Our target was a peptidase C39-like domain-containing protein from Clostridia. Its site combined a helical stretch, carrying both acidic and hydrophobic side chains, with neighbouring loops and strands.

The target sequence: MILALAAVARNISIAAADKNDWGDDMNKIIEIPFPIPFYTQRVTEASWEKDGFSDFEEGLNWEMRGCGIASLRMILDAFLQQEGKPACEGQGEMIHKGLLQEAYKPGVGWIHQGLAKMAAEYGLLGIAHREKNAQDIAMEILEGRPCIISISPRFAGGKLDENGNPYGKGGHLVVAYGCEVDGEGKPLAFLVHHPSCFLEYNWPAHWASLAEVEASFSGNYIVFEKAEK

The starting binder, a nanobody of 118 residues: EVQLVESGGGLVQPGGSLRLSCAASGFTSNNYYDSWVRQAPGKGLEWIGRISSSGDTRYNPSLQSLVTISRDNSKNTLYLQMNSLRAEDTATYYCARIWLTDPGMEYWGQGTTVTVSS

Modelled complex:
């Protein structure tokens, strides 16, 4: 709480004496302190082989189910780069690893804890959580842990579709790695990498408002940190 | 409760056409896409194609000239049109829905069997 706020607020730390009344007036931006690369889910004739798919058909079959693997790869490579290590495998090979580890189950889909456990090969501890809220995401980021959060695609929760039906919560996995908080530590907005199999919806470094997150977030996220051993 | 139910399978002559249906019920979200997948006897799963809730399609390149996937949102029903059927198209055909509003939510129907035989 104190240390993390002070560390994140060091761009305004001299202003700590510059607090208006009790520090309640200052918004702060907190980010994971290293770059996180952006990866699309989209598979093309030019990309499937380098991604490690067996053929283009496999790539086309899996691209819409690729948001968890794309998000995982972004987090893995962020940590690997900080350690000067080679990038992880491409989308196709990572999907194959997930299948072998039973992280994907027919009739269920991707298991969040299964995705989390895949990180162990790369020296990370991943932990899946349920029944969380936007404050919990902000606290993870404040503690230096990037998250994969489950949101309605494009943060469209509560908006109406072509037939007048509202979009629900969850279903799409994205990387949350920054947030803006007020002087009390309440989140105001989140910095995400939003991958997609639709080119126009690949949104690197996208800011989603608290309202959008609350309307779209399922309560489920996966958090990552460097494993101690 | 969530269900996907395939129908329209059966015996068809080589060169014939068949339309399979997949009726969806119990889904409360429009963040999804649907797939058709088939499994010939003694073989693995073969992906046929997909359609988004808005009607955007992609097909297995080896099948794209033989199949068309469509949907009727008023009936909450997905279709697979197959033409110029051959004995090698004998398989159990499944529809599957990936519910994009909650990752890890994948639903499969029970399948419908198509037999192409003279």
């Amino acid at each position: 709480m104190i240390l993390a706020l002070a560390a994140v607020a060091r761009n305004i730390s001299i202003a700590a004496a510059d607090k208006n009344d009790w520090g309640d007036d200052m918004n702060k931006i907190i980010e994971i302190p290293f770059p996180i690369p952006f990866y699309t889910q989209r598979v093309t004739e030019a990309s499937w082989e380098k991604d490690g798919f067996s053929d283009f058909e496999e790539g086309l079959n899996w691209e819409m189910r690729g948001c968890g693997i794309a998000s995982l790869r972004m987090i893995l490579d962020a940590f690997l780069q900080q350690e000067g290590k080679p990038a992880c495998e491409g989308q196709g090979e990572m999907i194959h690893k997930g299948l072998l580890q039973e992280a994907y189950k027919p009739g269920v889909g991707w298991i969040h804890q299964g995705l989390a456990k895949m990180a162990a090969e790369y020296g990370l501890l991943g932990i899946a959580h349920r029944e969380k809220n936007a404050q919990d995401i902000a606290m993870e980021i404040l503690e230096g842990r990037p998250c994969i959060i489950s949101i309605s695609p494009r943060f469209a929760g509560g908006k109406l579709d072509e037939n007048g039906n509202p979009y629900g919560k969850g279903g799409h996995l994205v990387v949350a790695y920054g947030c803006e908080v007020d002087g009390e530590g309440k989140p105001l907005a989140f910095l995400v990498h939003h991958p997609s199999c639709f080119l126009e919806y690949n949104w690197p470094a996208h800011w989603a408002s608290l309202a959008e997150v609350e309307a779209s977030f399922s309560g489920n996220y996966i958090v990552f940190e460097k494993a101690e051993k | 409760e969530v269900q996907l139910v395939e129908s329209g399978g059966g015996l068809v002559q080589p060169g014939g056409s068949l339309r399979l249906s997949c009726a969806a019920s119990g889904f409360t979200s429009n963040n999804y896409y649907d797939s058709w997948v088939r499994q010939a006897p003694g073989k693995g799963l073969e992906w046929i194609g997909r359609i988004s809730s808005s009607g955007d399609t992609r097909y297995n390149p080896s099948l794209q000239s033989l199949v068309t996937i469509s949907r009727d949102n008023s009936k909450n029903t997905l279709y697979l049109q197959m033409n110029s059927l051959r004995a090698e198209d004998t398989a159990t055909y499944y529809c599957a829905r990936i519910w994009l509003t909650d990752p890890g939510m994948e639903y499969w129907g029970q399948g419908t069997t198509v037999t192409v035989s003279s």

I number residues sequentially along each chain, not by an antibody scheme. Every structure and every effect on binding here was computed, not measured. Each variant was made from the best design up to that point, which I call the parent, and compared with it.

Let's talk about tyrosine in place of Arg58, in the binder's CDR2. The arginine formed a salt bridge with target Glu63 and lay against target Arg42, despite their like charges. The replacement was predicted to hurt binding badly, and no reliable pose emerged. Losing the salt bridge probably outweighed any relief from repulsion.

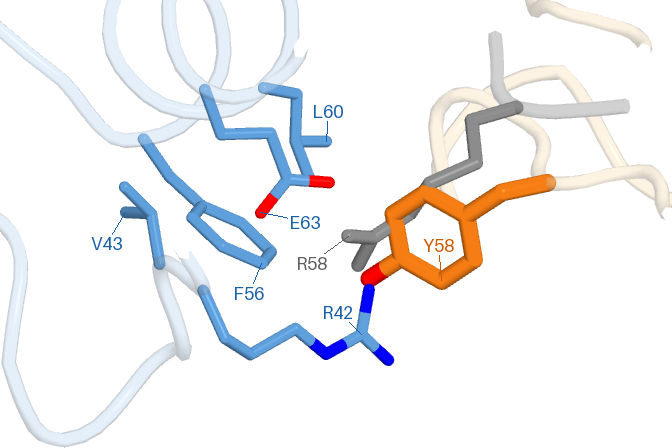
Tyrosine in place of Arg58 near target Arg42 and Glu63, with the old side chain gray, the new one orange and target residues blue. Dashes in these pictures mark polar contacts in a single prediction; some don't hold up in repeat predictions, and the text doesn't count them.

Another variant put isoleucine in place of Leu100 and arginine in place of Asp102, both in CDR3. The leucine grazed target Met64, Pro153, Gly170 and Gly171, and the aspartate grazed target Gly171 and Asn220. This variant lost a great deal of predicted affinity and could not be placed with confidence. Either the altered branching or the charge reversal might have been responsible.

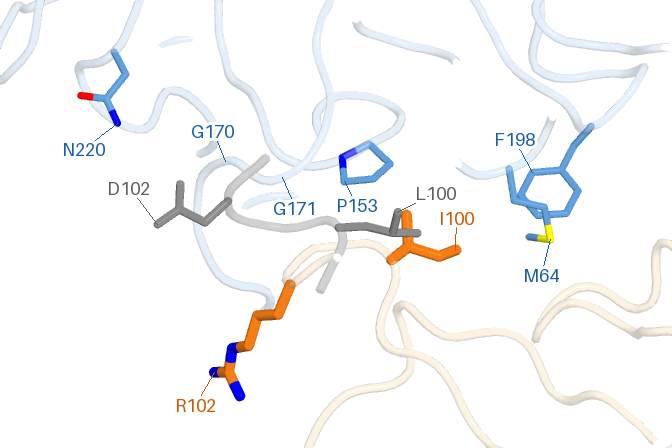
Isoleucine in place of Leu100 and arginine in place of Asp102, near target Met64, Gly171 and Asn220.

Then came isoleucine in place of Arg58, the partner of target Glu63, with asparagine in place of Pro103, a CDR3 residue that brushed target Trp110. The way I see it, the pair was a large loss for predicted binding. With no trustworthy pose, this variant alone could not separate the missing charge from a possibly looser loop.

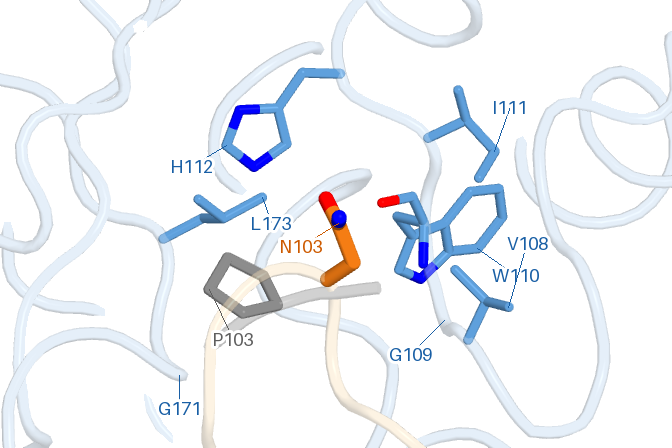
Asparagine in place of Pro103, near target Val108, Trp110 and His112.

Isoleucine in place of Arg58 was also tried alone, again removing the bridge to target Glu63. On this prediction, it would make binding weaker, and the pose remained uncertain. A hydrophobic side chain apparently could not stand in for arginine. The loss was smaller than the pair's, suggesting that replacing binder Pro103 had added harm.

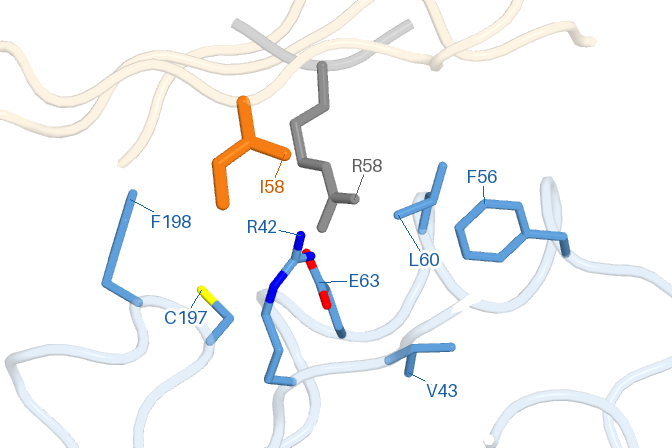
Isoleucine in place of Arg58, near target Arg42, Leu60 and Glu63.

Lysine in place of Arg58 offered a different positive group to target Glu63. Once it was introduced, the nanobody became a far weaker binder in the prediction, without a dependable pose. So charge alone seemed insufficient. I suspect the site needed arginine's reach and its flat guanidinium group, which can donate hydrogen bonds in several directions.

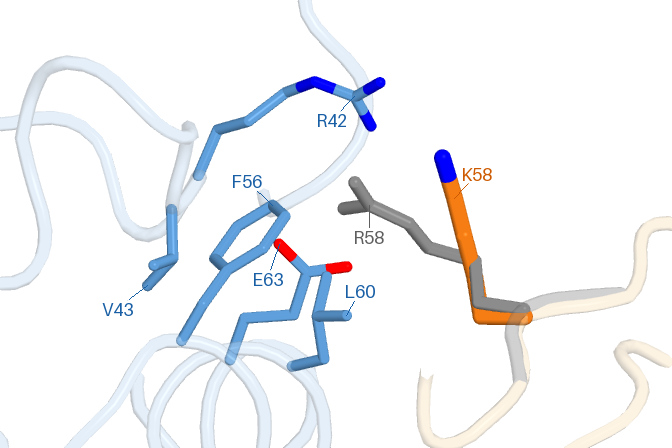
Lysine in place of Arg58, laid onto the parent's pose near target Arg42 and Glu63.

Let's talk about arginine in place of Ser29 together with serine in place of Asn30, in CDR1. Ser29 only skimmed target Gly168, while Asn30 hydrogen-bonded to target Asp161 and the backbone of target Asn165, and rested against target Tyr167. The pair was predicted to help binding greatly, and this variant became the parent.

Binder Arg29 made no steady contact, whereas Ser30 stayed against target Tyr167 and hydrogen-bonded to the backbone of target Gly168. Elsewhere, binder Glu106 gained contact with target Gly107, and binder Ile98 left target Arg65. The smaller serine may have fitted better, but neither replacement was tested alone.

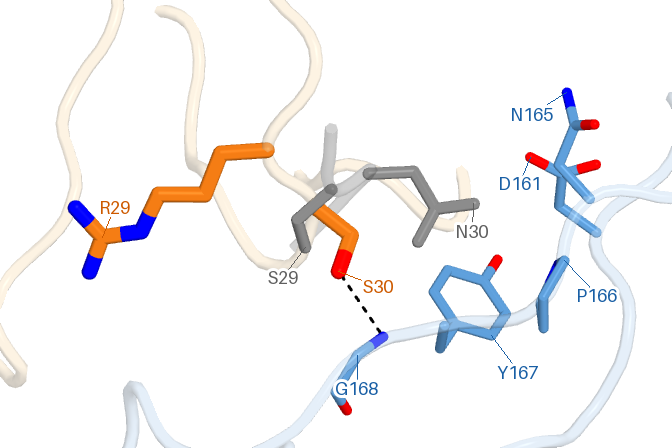
Arginine in place of Ser29 and serine in place of Asn30, near target Asp161, Tyr167 and Gly168.

Leucine in place of Ser54 changed a CDR2 residue that scarcely reached target Arg154. The leucine variant gained predicted affinity and was carried forward. The new side chain settled against target Phe198 and Tyr201, probably burying aromatic surface that the small, polar serine had left exposed.

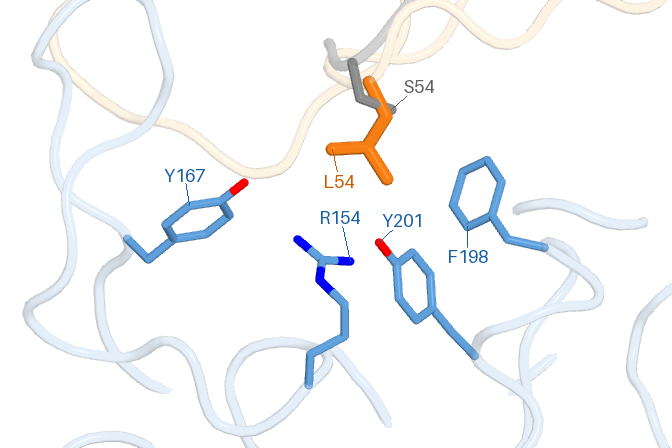
Leucine in place of Ser54 near target Phe198 and Tyr201, with the old binder laid onto the new pose.

Leucine in place of Tyr33 changed a CDR1 residue that, in this parent, leaned on target Met64 and hydrogen-bonded to target Arg65. As I read the prediction, this was a heavy loss for binding. No convincing pose was found, plausibly because leucine supplied neither the broad ring nor the hydroxyl.

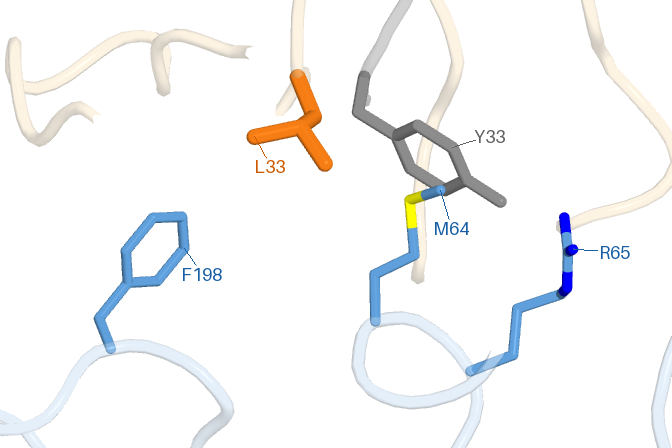
Leucine in place of Tyr33, near target Met64 and Arg65.

Glycine in place of Thr101 removed a CDR3 side chain at a position that by then only brushed target Gly171. On this prediction, it would make binding stronger, and the variant became the parent. Glycine touched that same residue just as lightly, and binder Glu106 lost a hydrogen bond to the backbone of target Gly107. Those contacts did not explain the gain, though extra backbone freedom may have helped the loop settle.

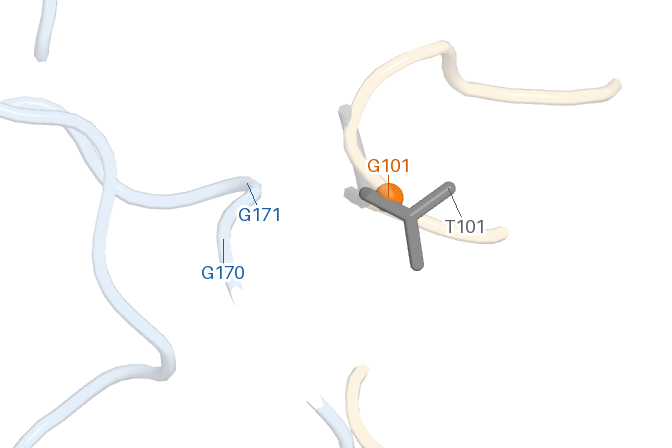
Glycine in place of Thr101, beside target Gly170 and Gly171.

Asparagine in place of Arg58 came with proline in place of Asp102. In this parent, the arginine bridged to target Glu63, contacted target Arg42 and Leu60, and hydrogen-bonded to the backbone of target Val43. The aspartate hydrogen-bonded to target Ser150, Ser218 and Asn220. Once both replacements were introduced, the nanobody was expected to bind far more weakly, and its placement was uncertain. Both polar networks were probably disrupted, though I cannot divide the blame.

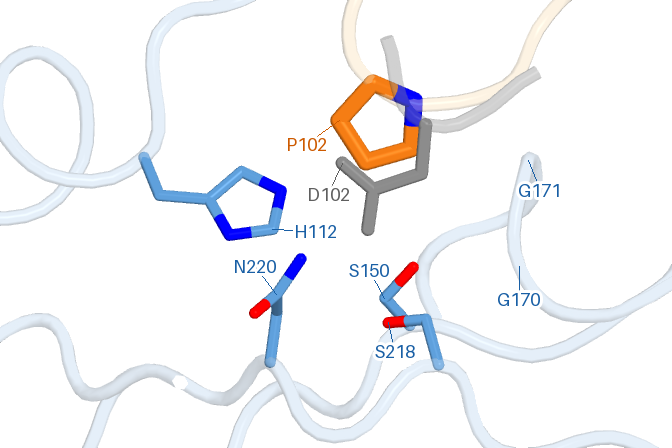
Proline in place of Asp102, near target Ser150, Ser218 and Asn220.

Let's talk about isoleucine in place of Ser30. The serine now hydrogen-bonded to target Asp161, shared a backbone hydrogen bond with target Pro166, and nestled against target Asn165 and Tyr167. The replacement was predicted to hurt binding severely.

Of those partners, isoleucine kept only Tyr167. Binder Asn31 and Asn73 also lost packing against target Tyr167 and Asn163, respectively, although binder Tyr33 and Asp102 gained some against target Arg65 and Asn220. This corner seemed to prefer something small and polar.

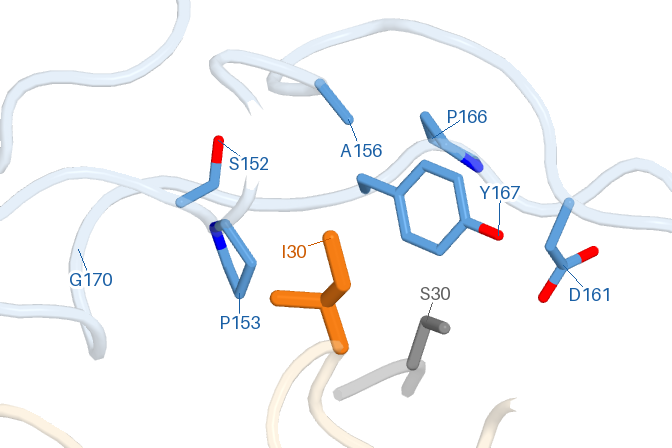
Isoleucine in place of Ser30, near target Asp161, Pro166 and Tyr167.

Methionine in place of Tyr59 altered a CDR2 residue in glancing contact with target Leu60. The methionine variant roughly kept its predicted affinity, and the parent stayed. The new contact was equally faint, so this side chain probably contributed little to the interface.

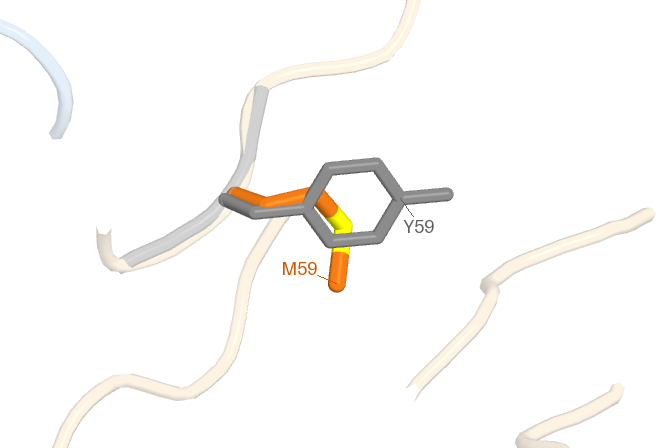
Methionine in place of Tyr59, with no target residue close enough to be drawn.

Methionine in place of Leu100 altered a residue that lightly touched target Met64, Arg65, Gly170 and Gly171. The way I see it, this was a non-event for predicted binding, and it was not kept. Methionine sat more firmly against target Met64, but the two similarly sized hydrophobic residues apparently served about equally well.

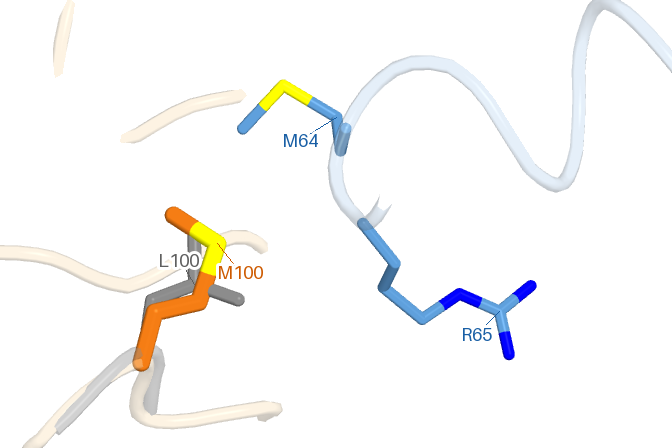
Methionine in place of Leu100, near target Met64 and Arg65.

Arginine in place of Asp56, in CDR2, was paired with glycine in place of Leu100. The aspartate formed a salt bridge with target Arg42 and lay against target Phe198, near the like charge of target Glu63. The leucine had the light contacts I just described. On this prediction, the pair would make binding much weaker.

Arginine kept the contact with target Phe198 and bridged to target Glu200 instead, while glycine only grazed target Gly171. Binder Asn31, Asp102 and Glu106 gained hydrogen bonds, but Asp102 lost its packing against target Gly170. The new bonds evidently did not compensate, whether the cost lay in the charge reversal, the missing leucine or both.

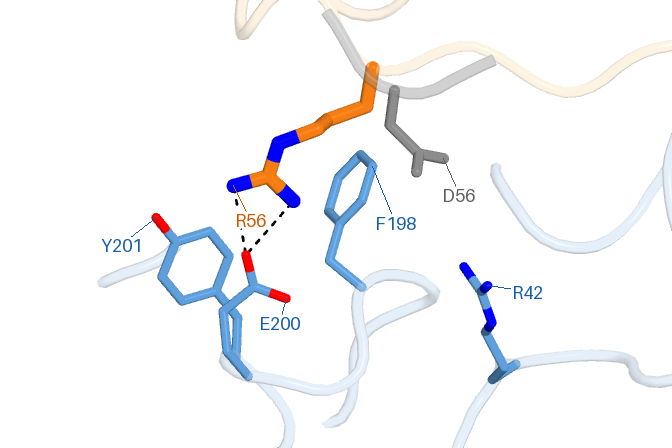
Arginine in place of Asp56, near target Arg42, Phe198 and Glu200.

Serine in place of Met105 changed a CDR3 residue whose backbone hydrogen-bonded to that of target Gly107. With it introduced, the modelled nanobody became neither an appreciably tighter nor a weaker binder, and the parent stood. Serine merely skimmed that glycine, suggesting that neither the bond nor the methionine side chain was essential.

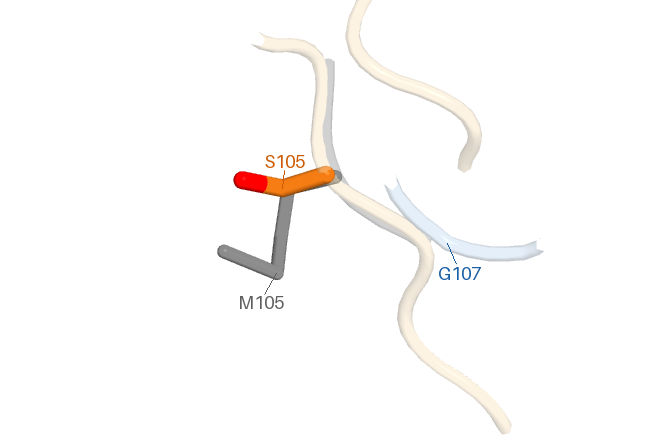
Serine in place of Met105, beside target Gly107.

Let's talk about isoleucine in place of Pro103, which in this parent just reached target Val108. It was predicted to hurt binding greatly. Isoleucine made the same slight contact, while binder Asp102 lost its packing against target Gly170. I infer that proline's ring helped shape CDR3, which would also fit the earlier result with asparagine.

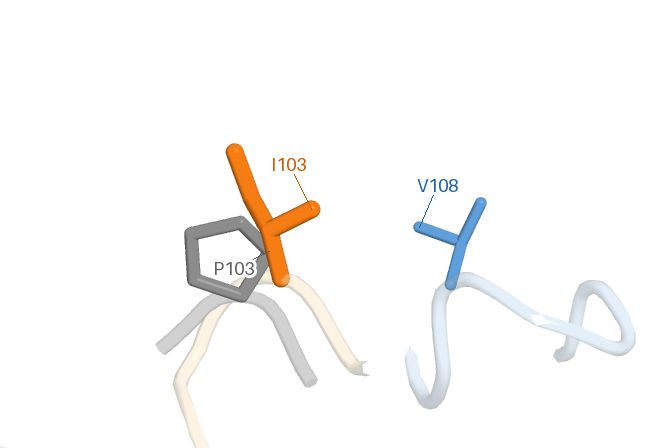
Isoleucine in place of Pro103, beside target Val108.

The best design overall carried arginine in place of Ser29, serine in place of Asn30, leucine in place of Ser54 and glycine in place of Thr101. It was predicted to bind far better than the start, with a confidently modelled interface.

Its sequence: EVQLVESGGGLVQPGGSLRLSCAASGFTRSNYYDSWVRQAPGKGLEWIGRISSLGDTRYNPSLQSLVTISRDNSKNTLYLQMNSLRAEDTATYYCARIWLGDPGMEYWGQGTTVTVSS

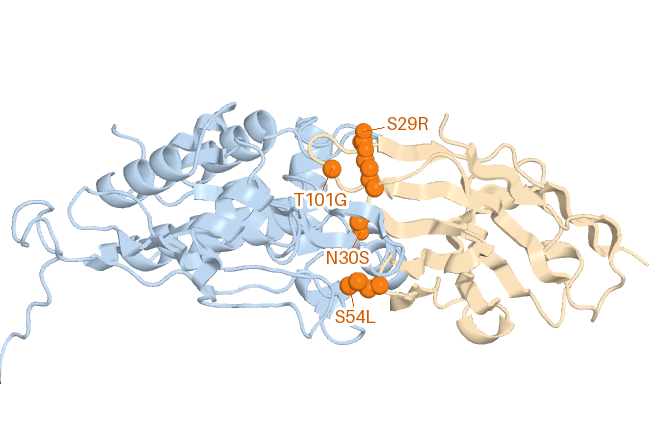
The whole final complex, with the target pale blue, the binder pale orange and the side chains that differ from the start as orange spheres.

So what did this target want from a binder? In CDR2, the predictions favored arginine at 58 facing target Glu63, and hydrophobic leucine at 54 against target Phe198 and Tyr201. In CDR1, they favored tyrosine at 33 beside target Met64 and Arg65, and a small polar residue at 30 beside target Asp161. In CDR3, they favored glycine at 101 and proline at 103, probably for loop shape.

The binder's aspartates at 56 and 102 made polar contacts that looked worth keeping, though they were only replaced alongside other residues. Its framework residues Trp47, Asn60 and Pro61 met the target's helix, and its Arg50 also bridged to target Glu63, but these went untested. Binder positions 59, 100 and 105 each tolerated a replacement without benefit.

The predictions argued against replacing binder Arg58, even with lysine, against hydrophobic bulk at 30, and against giving up the tyrosine at 33 or the proline at 103, however little that proline touched the target.